Engineer: The surface this nanobody covers takes in a helical face, some strands and the neighbouring loops of our target, a DUF6908 domain-containing protein from the PVC group.

Target sequence: MKALNKNTQAILDRLIAIAKAGGGHTKIDNAPGHFMAACVEIIGKVDGHNDLVSVAHYGEQNGDAMRDPDIVFEVSEIHAWPISYRNDYMGINNEAVEYDENGMFHGCRRKMQADITDCANMLLRNIAAQQGI

Starting nanobody: QVQLQESGGGLVQPGGSLRLSCAASGRIPSDSSMSWFRQAPGKEREFVAVAFSSLNARFYADSVQGRFTVSRDDAKNTVYLQMNSLKPEDTAVYYCAIRPGRGLRERVDYWGQGTQVTVSA

This is the structural model for those sequences.
């Protein structure tokens, strides 16, 4: 799997720390007149011990929250890599990493996962710049 | 303000290929996304492919994965859709769309007028 760039990993680590301080979730909205909030949530575990972390922007359409996008990361002690990308405006729900019913790694669509990592590096760099993190 | 001009549609036999082009005019941020959508008769418009500015990442609808390739020429502000192994199900009007910027609170999308692709024996 393709991991985040070193600088982007540091951004994600800071976002996770903020979410943990907020009880497992946070909404970072330091520039509400111009930029979307960054929503960060610890949403589960895989491999018995790795956290699943969602980092998302939400828009609204007809009263419904719209992911734009929502990228989920598997986070270990050393590395983080994105496992899925969702965009509700485009109808995209790309799940690059699969787990079995016990939450153990089952497979990876390597090119899709690498493409999600490229998007994730951009998303995190933009959040850091936009929100002053 | 962005204006989009699409070209390359037409009639093709099953198994054939076409290449669509969409040229954008005006100023487009480097963090934009350029995408293709299509609408078949009697159906709702559906996503086909997206290319992100300054990234190599490309995403595709399942129905076209492995057959279609989206690409960008940033110097020309142009997105392309290479369509191979065309099937009658690919018959639709194909639309180009651009979303400037990422993470902006105000959502602004620009759409082309569409180009017809017809796949029939």
């Amino acid at each position: 799997m393709k991991a985040l760039n070193k600088n982007t990993q540091a951004i994600l680590d800071r976002l996770i720390a903020i979410a943990k301080a907020g009880g497992g979730h946070t909404k970072i909205d330091n520039a509400p007149g111009h930029f979307m909030a960054a929503c960060v949530e610890i949403i589960g575990k895989v491999d018995g011990h790795n956290d699943l972390v969602s980092v998302a922007h939400y828009g609204e359409q007809n009263g419904d929250a719209m992911r734009d996008p929502d990228i989920v990361f598997e986070v270990s002690e050393i590395h983080a890599w994105p496992i899925s990308y969702r965009n509700d405006y485009m109808g995209i729900n790309n799940e690059a990493v699969e787990y079995d019913e016990n939450g153990m790694f089952h497979g990876c669509r390597r090119k899709m996962q690498a493409d999600i990592t490229d998007c994730a590096n951009m998303l995190l760099r933009n959040i850091a710049a936009q929100q002053g993190i | 303000q962005v204006q989009l001009q699409e070209s390359g549609g037409g009639l093709v036999q099953p198994g054939g290929s076409l290449r669509l082009s969409c040229a954008a005019s005006g100023r487009i941020p480097s963090d934009s996304s350029m995408s293709w959508f299509r609408q078949a008769p009697g159906k709702e418009r559906e996503f086909v492919a997206v290319a992100f500015s300054s990234l190599n990442a490309r995403f595709y609808a399942d129905s076209v994965q492995g057959r279609f390739t989206v690409s960008r020429d940033d110097a020309k502000n142009t997105v392309y859709l290479q369509m191979n192994s065309l099937k009658p199900e690919d018959t639709a009007v194909y639309y180009c769309a651009i979303r400037p910027g990422r993470g902006l609170r105000e959502r602004v999308d620009y759409w082309g007028q569409g180009t017809q692709v017809t796949v029939s024996a």

Analyst: The structures and outcomes here are all computed, and none rests on a binding measurement. Numbering runs sequentially along each chain, without an antibody scheme. Each mutant is built on the current lead and compared with it, beginning with the starting nanobody.

Engineer: Does R105→W, in the binder's CDR3, cost us anything in predicted binding to the target?

Analyst: Yes, a great deal of predicted binding is lost. R105 forms a salt bridge with target D29, hydrogen bonds to the backbone of target P32 and F35, and rests against both. Its own backbone pairs with that of target H34. The tryptophan mutant cannot be placed reliably, so its contacts are unknown. A rigid, neutral ring probably cannot replace arginine's charge and reach along this loop. We keep R105.

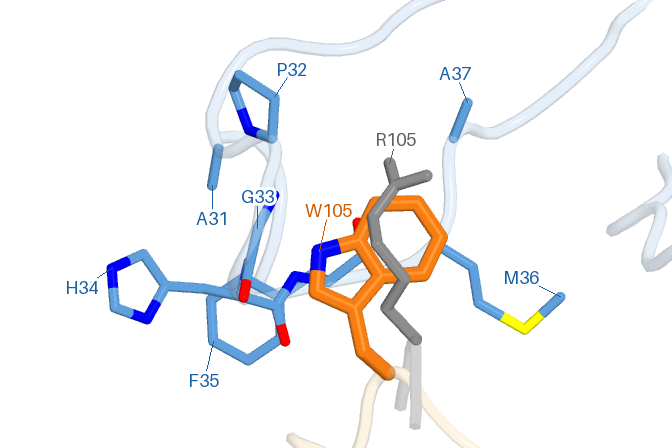
R105→W beside the target loop from A31 to A37, with the old side chain gray, the new one orange and target residues blue. In every panel, a dashed line is a polar contact in that particular model; some don't hold up in repeat predictions, and the text doesn't count them.

Engineer: Does S35→I, in CDR1, leave modelled binding intact?

Analyst: Yes, and it improves it in the prediction. The serine has no consistent contact with the target, whereas isoleucine reaches target M90, a loop residue already touched by binder F47 and V50. The branched hydrocarbon likely fills out a nonpolar pocket around that methionine. This mutant becomes the current lead.

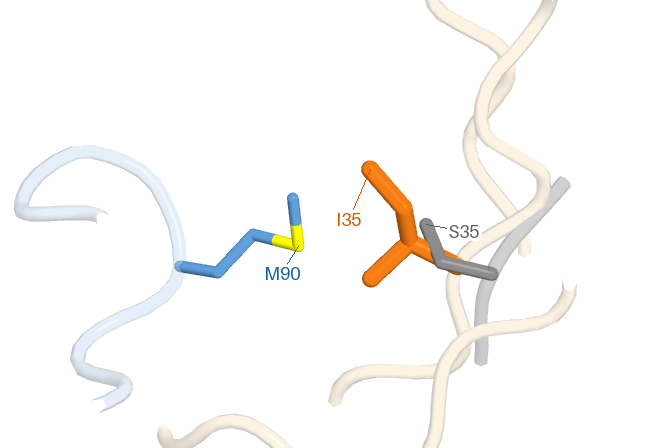
S35→I with target M90.

Engineer: Tell me what R105→E, in CDR3, does to predicted affinity for the target.

Analyst: It lowers predicted affinity sharply. No dependable binding arrangement emerges for this mutant. Glutamate would put a negative charge where arginine pairs with the acidic target D29, and its side chain cannot donate hydrogen bonds to the loop's backbone. Taken with the tryptophan result, that suggests this site needs a long, positive hydrogen bond donor. R105 stays.

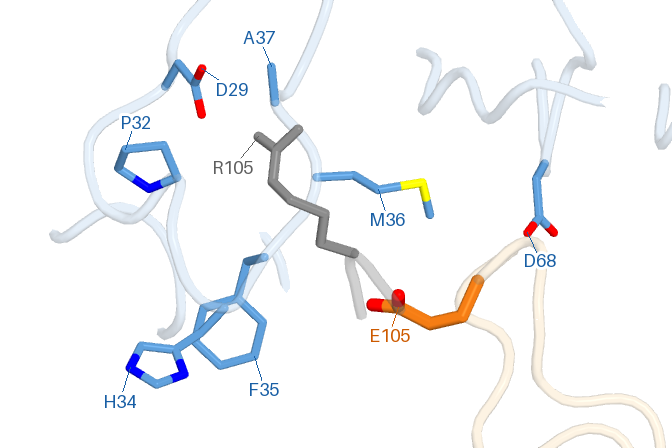
R105→E laid onto the earlier design's pose, with target D29, P32, H34 through A37, and D68.

Engineer: What does F52→Y, in CDR2, do to modelled binding?

Analyst: It weakens modelled binding severely. F52 lies against C119 on the target's helical face, and with tyrosine the placement of the binder becomes uncertain. The only addition is a hydroxyl, which may crowd the site or be buried without a hydrogen bond partner, though there is no trustworthy structure to confirm either. The lead keeps F52.

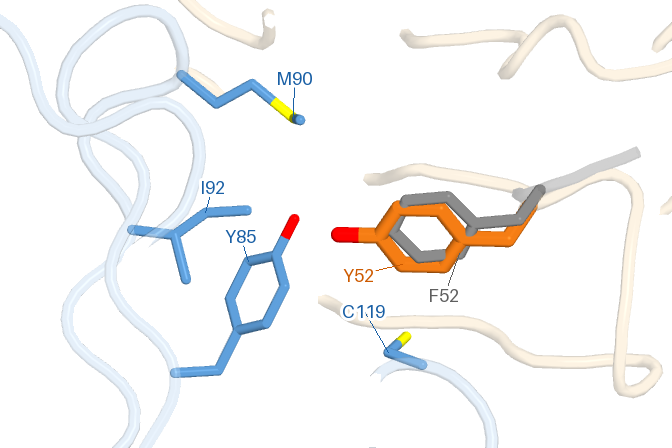
F52→Y laid onto the earlier design's pose, with target Y85, M90, I92 and C119.

Engineer: So if I introduce G103→Y, in CDR3, does predicted binding go down?

Analyst: Yes, it is predicted to drop steeply. G103 makes a backbone-to-backbone hydrogen bond with target M36. Tyrosine loses that bond and only grazes target H34, F35 and M36, while binder R105 stops packing against target F35. Glycine can approach closely and adopt backbone angles that other residues find costly, so a side chain here probably disturbs the fit between the loops. We keep glycine.

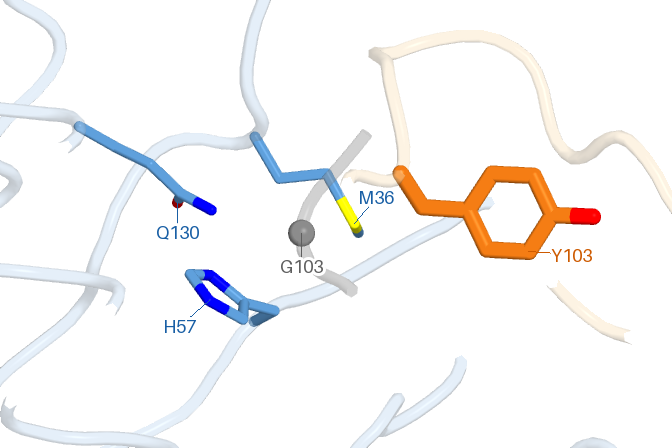
G103→Y with target M36, H57 and Q130.

Engineer: Does R99→E, in CDR3, cost us anything in predicted binding?

Analyst: Yes, the computed loss is large. R99 forms a salt bridge with target D68, on a strand. Glutamate gives that up and merely brushes target M90, and binder R105 again loses its packing on target F35. An acid is likely a poor neighbour for both the aspartate and the nonpolar methionine. This mutant cannot separate the missing bridge from the added negative charge, and it is not carried forward.

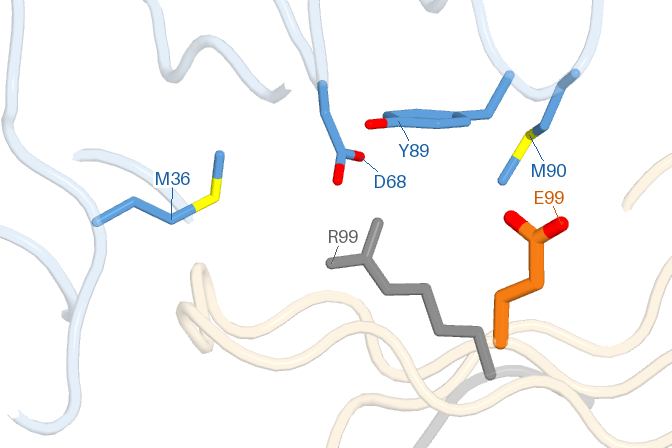
R99→E with target M36, D68, Y89 and M90.

Engineer: Does L55→Q, in CDR2, leave modelled binding intact?

Analyst: No, it badly impairs modelled binding. Leucine sits across D118, C119 and M122 on the target helix, while glutamine retains only a faint touch on D118. The cysteine and methionine offer a mostly nonpolar surface, which would poorly repay an amide for leaving water. L55 remains.

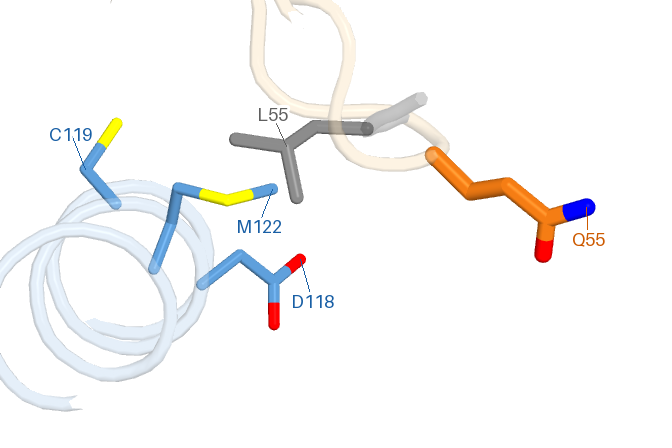
L55→Q with target D118, C119 and M122.

Engineer: Tell me what G103→L, in CDR3, does to predicted affinity.

Analyst: It lowers it greatly in the prediction. The leucine mutant has no credible docked position, so I cannot say what becomes of glycine's backbone bond to target M36. Leucine is smaller than tyrosine, yet it too seems to obstruct the close approach or the backbone shape that glycine allows. The current lead stands.

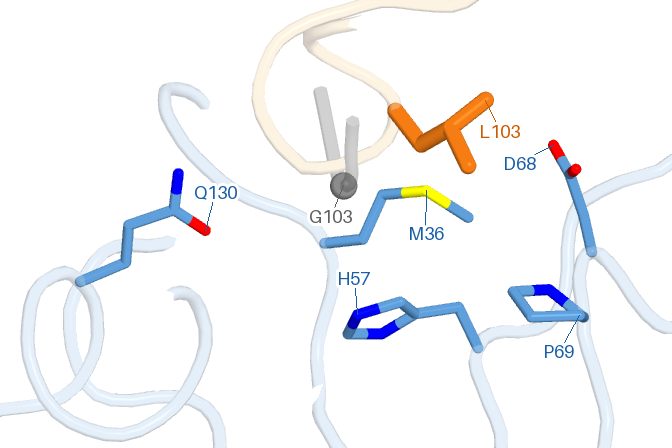
G103→L with target M36, H57, D68, P69 and Q130.

Engineer: What does L55→M, in CDR2, do to modelled binding?

Analyst: It weakens modelled binding, though less drastically than glutamine. Methionine touches the same target residues as leucine, D118, C119 and M122, so the contacts alone do not explain the loss. Perhaps its nonpolar character preserves the packing, while its flexible, unbranched chain fits less snugly. We stay with leucine.

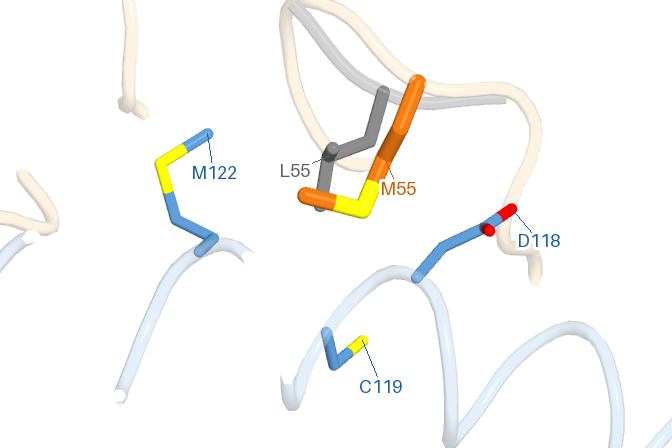
L55→M with target D118, C119 and M122.

Engineer: So if I introduce R102→Y, in CDR3, does predicted binding go down?

Analyst: No, predicted binding goes up. In the current lead, R102 leans on target M122 and hydrogen bonds through its backbone to target Q130, both helical residues. Tyrosine does the same, so the contacts give no clear reason for the gain. A flat ring may suit the methionine better than a mobile, charged chain with no salt bridge. The current lead now carries I35 and Y102.

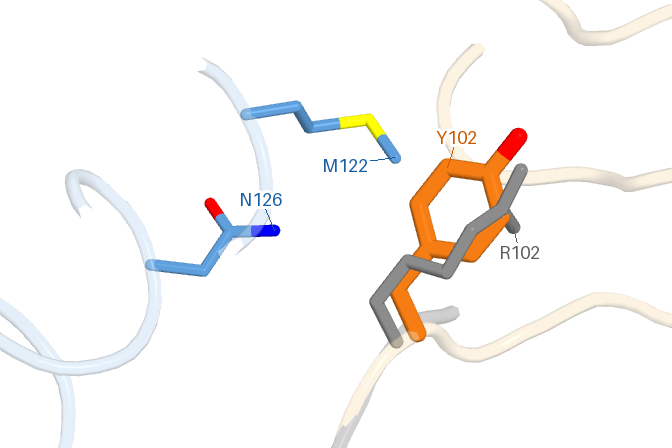
R102→Y with target M122 and N126.

Engineer: Does L104→F, in CDR3, cost us anything in predicted binding?

Analyst: Yes, binding is lost in the model. Leucine nestles against target H34 and F35, but phenylalanine keeps only F35, and binder R105 loses its salt bridge to target D29. There are additions elsewhere: binder D31 meets target M122, and binder Y102 packs against target P69 and hydrogen bonds to target Y85. The larger ring may reseat CDR3, giving up more on the target loop than those contacts return. L104 stays.

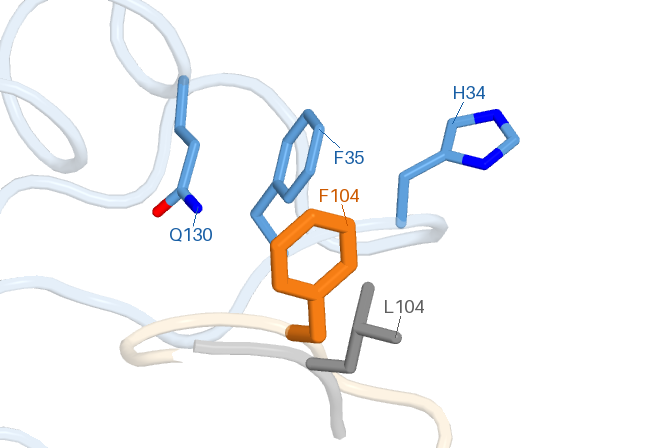
L104→F with target H34, F35 and Q130.

Engineer: Does G103→K, in CDR3, leave modelled binding intact?

Analyst: No, it impairs modelled binding, although less than tyrosine or leucine does there. The backbone bond to target M36 disappears, and lysine only skims target H34, F35 and M36. Binder Y102 comes off target M122, and binder R105 loses both its bridge to target D29 and its packing on P32. Binder D31 gains contact with target M122 and a hydrogen bond to N126, apparently too little to compensate. Even a flexible side chain seems to unsettle its neighbours, so glycine remains.

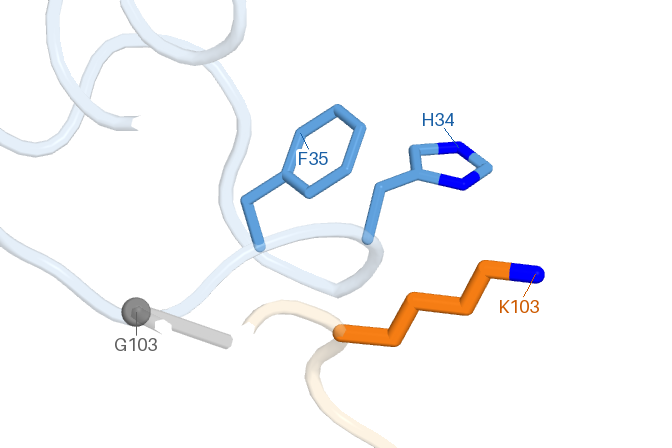
G103→K with target H34 and F35, the old binder laid onto the new pose.

Engineer: Tell me what R99→F, in CDR3, does to predicted affinity.

Analyst: It raises predicted affinity. In the current lead, R99 bridges to target D68 and lies against target Y89. Phenylalanine gives up the bridge, keeps Y89 and adds target M90. Binder D31 also picks up packing on target M122 and a hydrogen bond to N126. The bridge is therefore dispensable when a ring can cover the tyrosine and methionine. Glutamate probably suffers because it offers no such packing and brings an unsuitable charge. F99 joins I35 and Y102 in the current lead.

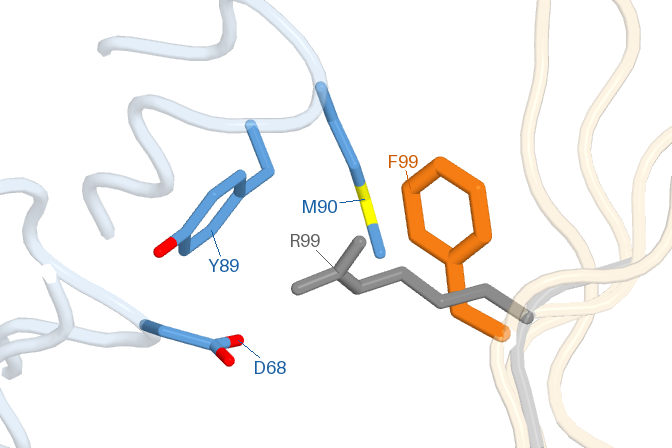
R99→F with target D68, Y89 and M90.

Engineer: What does Y102→L, in CDR3, do to modelled binding?

Analyst: It weakens modelled binding greatly, and the binder shifts on the target. In this lead, tyrosine touches target P69 and M122, with a backbone hydrogen bond to Q130. Leucine contacts target P69, C119, M122 and L123, and its backbone bonds to target Y85 instead. Binder L104 gains a backbone bond to target D68 and packing on Y89 and M90. Meanwhile, binder I35 leaves target M90, and binder D31 loses target M122 and N126. The shorter leucine may draw CDR3 into a less favorable seat than arginine or tyrosine does, despite its new contacts. We keep Y102.

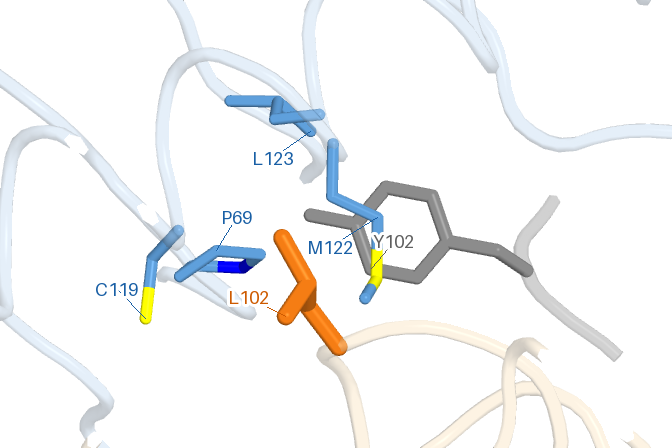
Y102→L with target P69, C119, M122 and L123, the old binder laid onto the new pose.

Engineer: So if I introduce G103→N, in CDR3, does predicted binding go down?

Analyst: Yes, it falls a long way in the prediction. Asparagine rests against target D68 in place of glycine's backbone bond to M36, and the binder changes position. Binder L104 again takes up a backbone bond to target D68 and packing on Y89 and M90. Binder I35 and F37 both lose target M90, and binder D31 loses its bond to target N126. Asparagine can often mimic glycine's backbone angles, so this suggests that lack of room matters too. G103 stays.

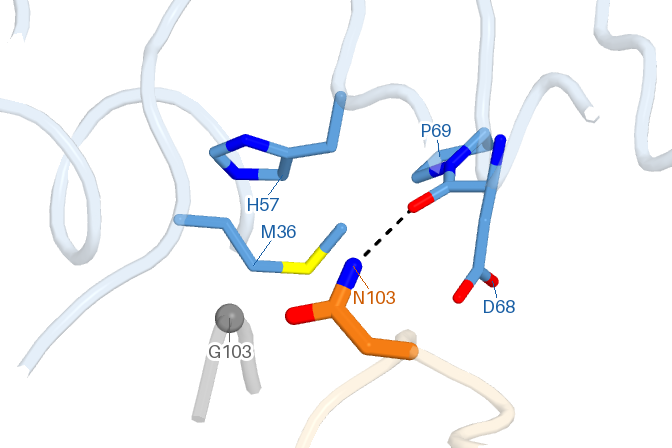
G103→N with target M36, H57, D68 and P69, the old binder laid onto the new pose.

Engineer: Which design comes out best overall?

Analyst: The one combining S35→I, R102→Y and R99→F. It is predicted to bind far better than the starting nanobody, and its interface is modelled with confidence.

Final nanobody: QVQLQESGGGLVQPGGSLRLSCAASGRIPSDSSMIWFRQAPGKEREFVAVAFSSLNARFYADSVQGRFTVSRDDAKNTVYLQMNSLKPEDTAVYYCAIFPGYGLRERVDYWGQGTQVTVSA

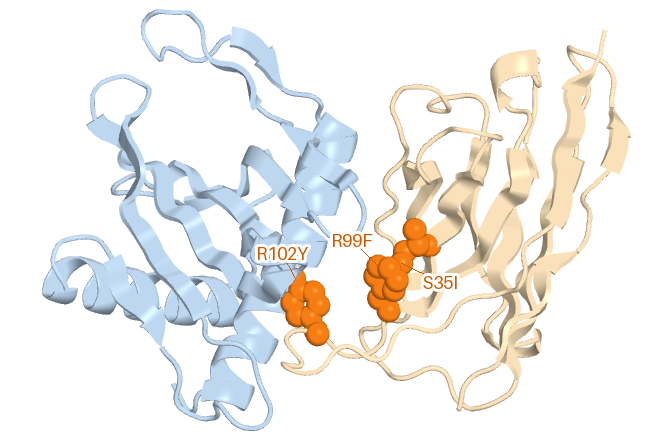
The whole final complex, with the target pale blue, the binder pale orange and the side chains that differ from the start as orange spheres.

Engineer: What does this target want from a binder?

Analyst: The predictions favor nonpolar cover around target M90, supplied by binder I35, F37, F47, V50 and F99, with the F99 ring also reaching target Y89. On the helical face, they favor phenylalanine at binder 52, leucine at 55 and tyrosine at 102, around target C119 and M122. Binder F59 spans that face and the strands, and binder R107 retains a salt bridge to target D68, though neither is varied here.

Along the target loop from D29 to M36, they favor glycine at binder 103 for backbone pairing, leucine at 104, and arginine at 105 for its salt bridge and hydrogen bonds. They weigh against every side chain tried at binder 103, acids at 99 or 105, aromatic rings at 104 or 105, an added hydroxyl at 52, glutamine or methionine at 55, and leucine at 102. Overall, the predictions favor adding nonpolar packing while preserving the close fit of CDR3 against the target loop.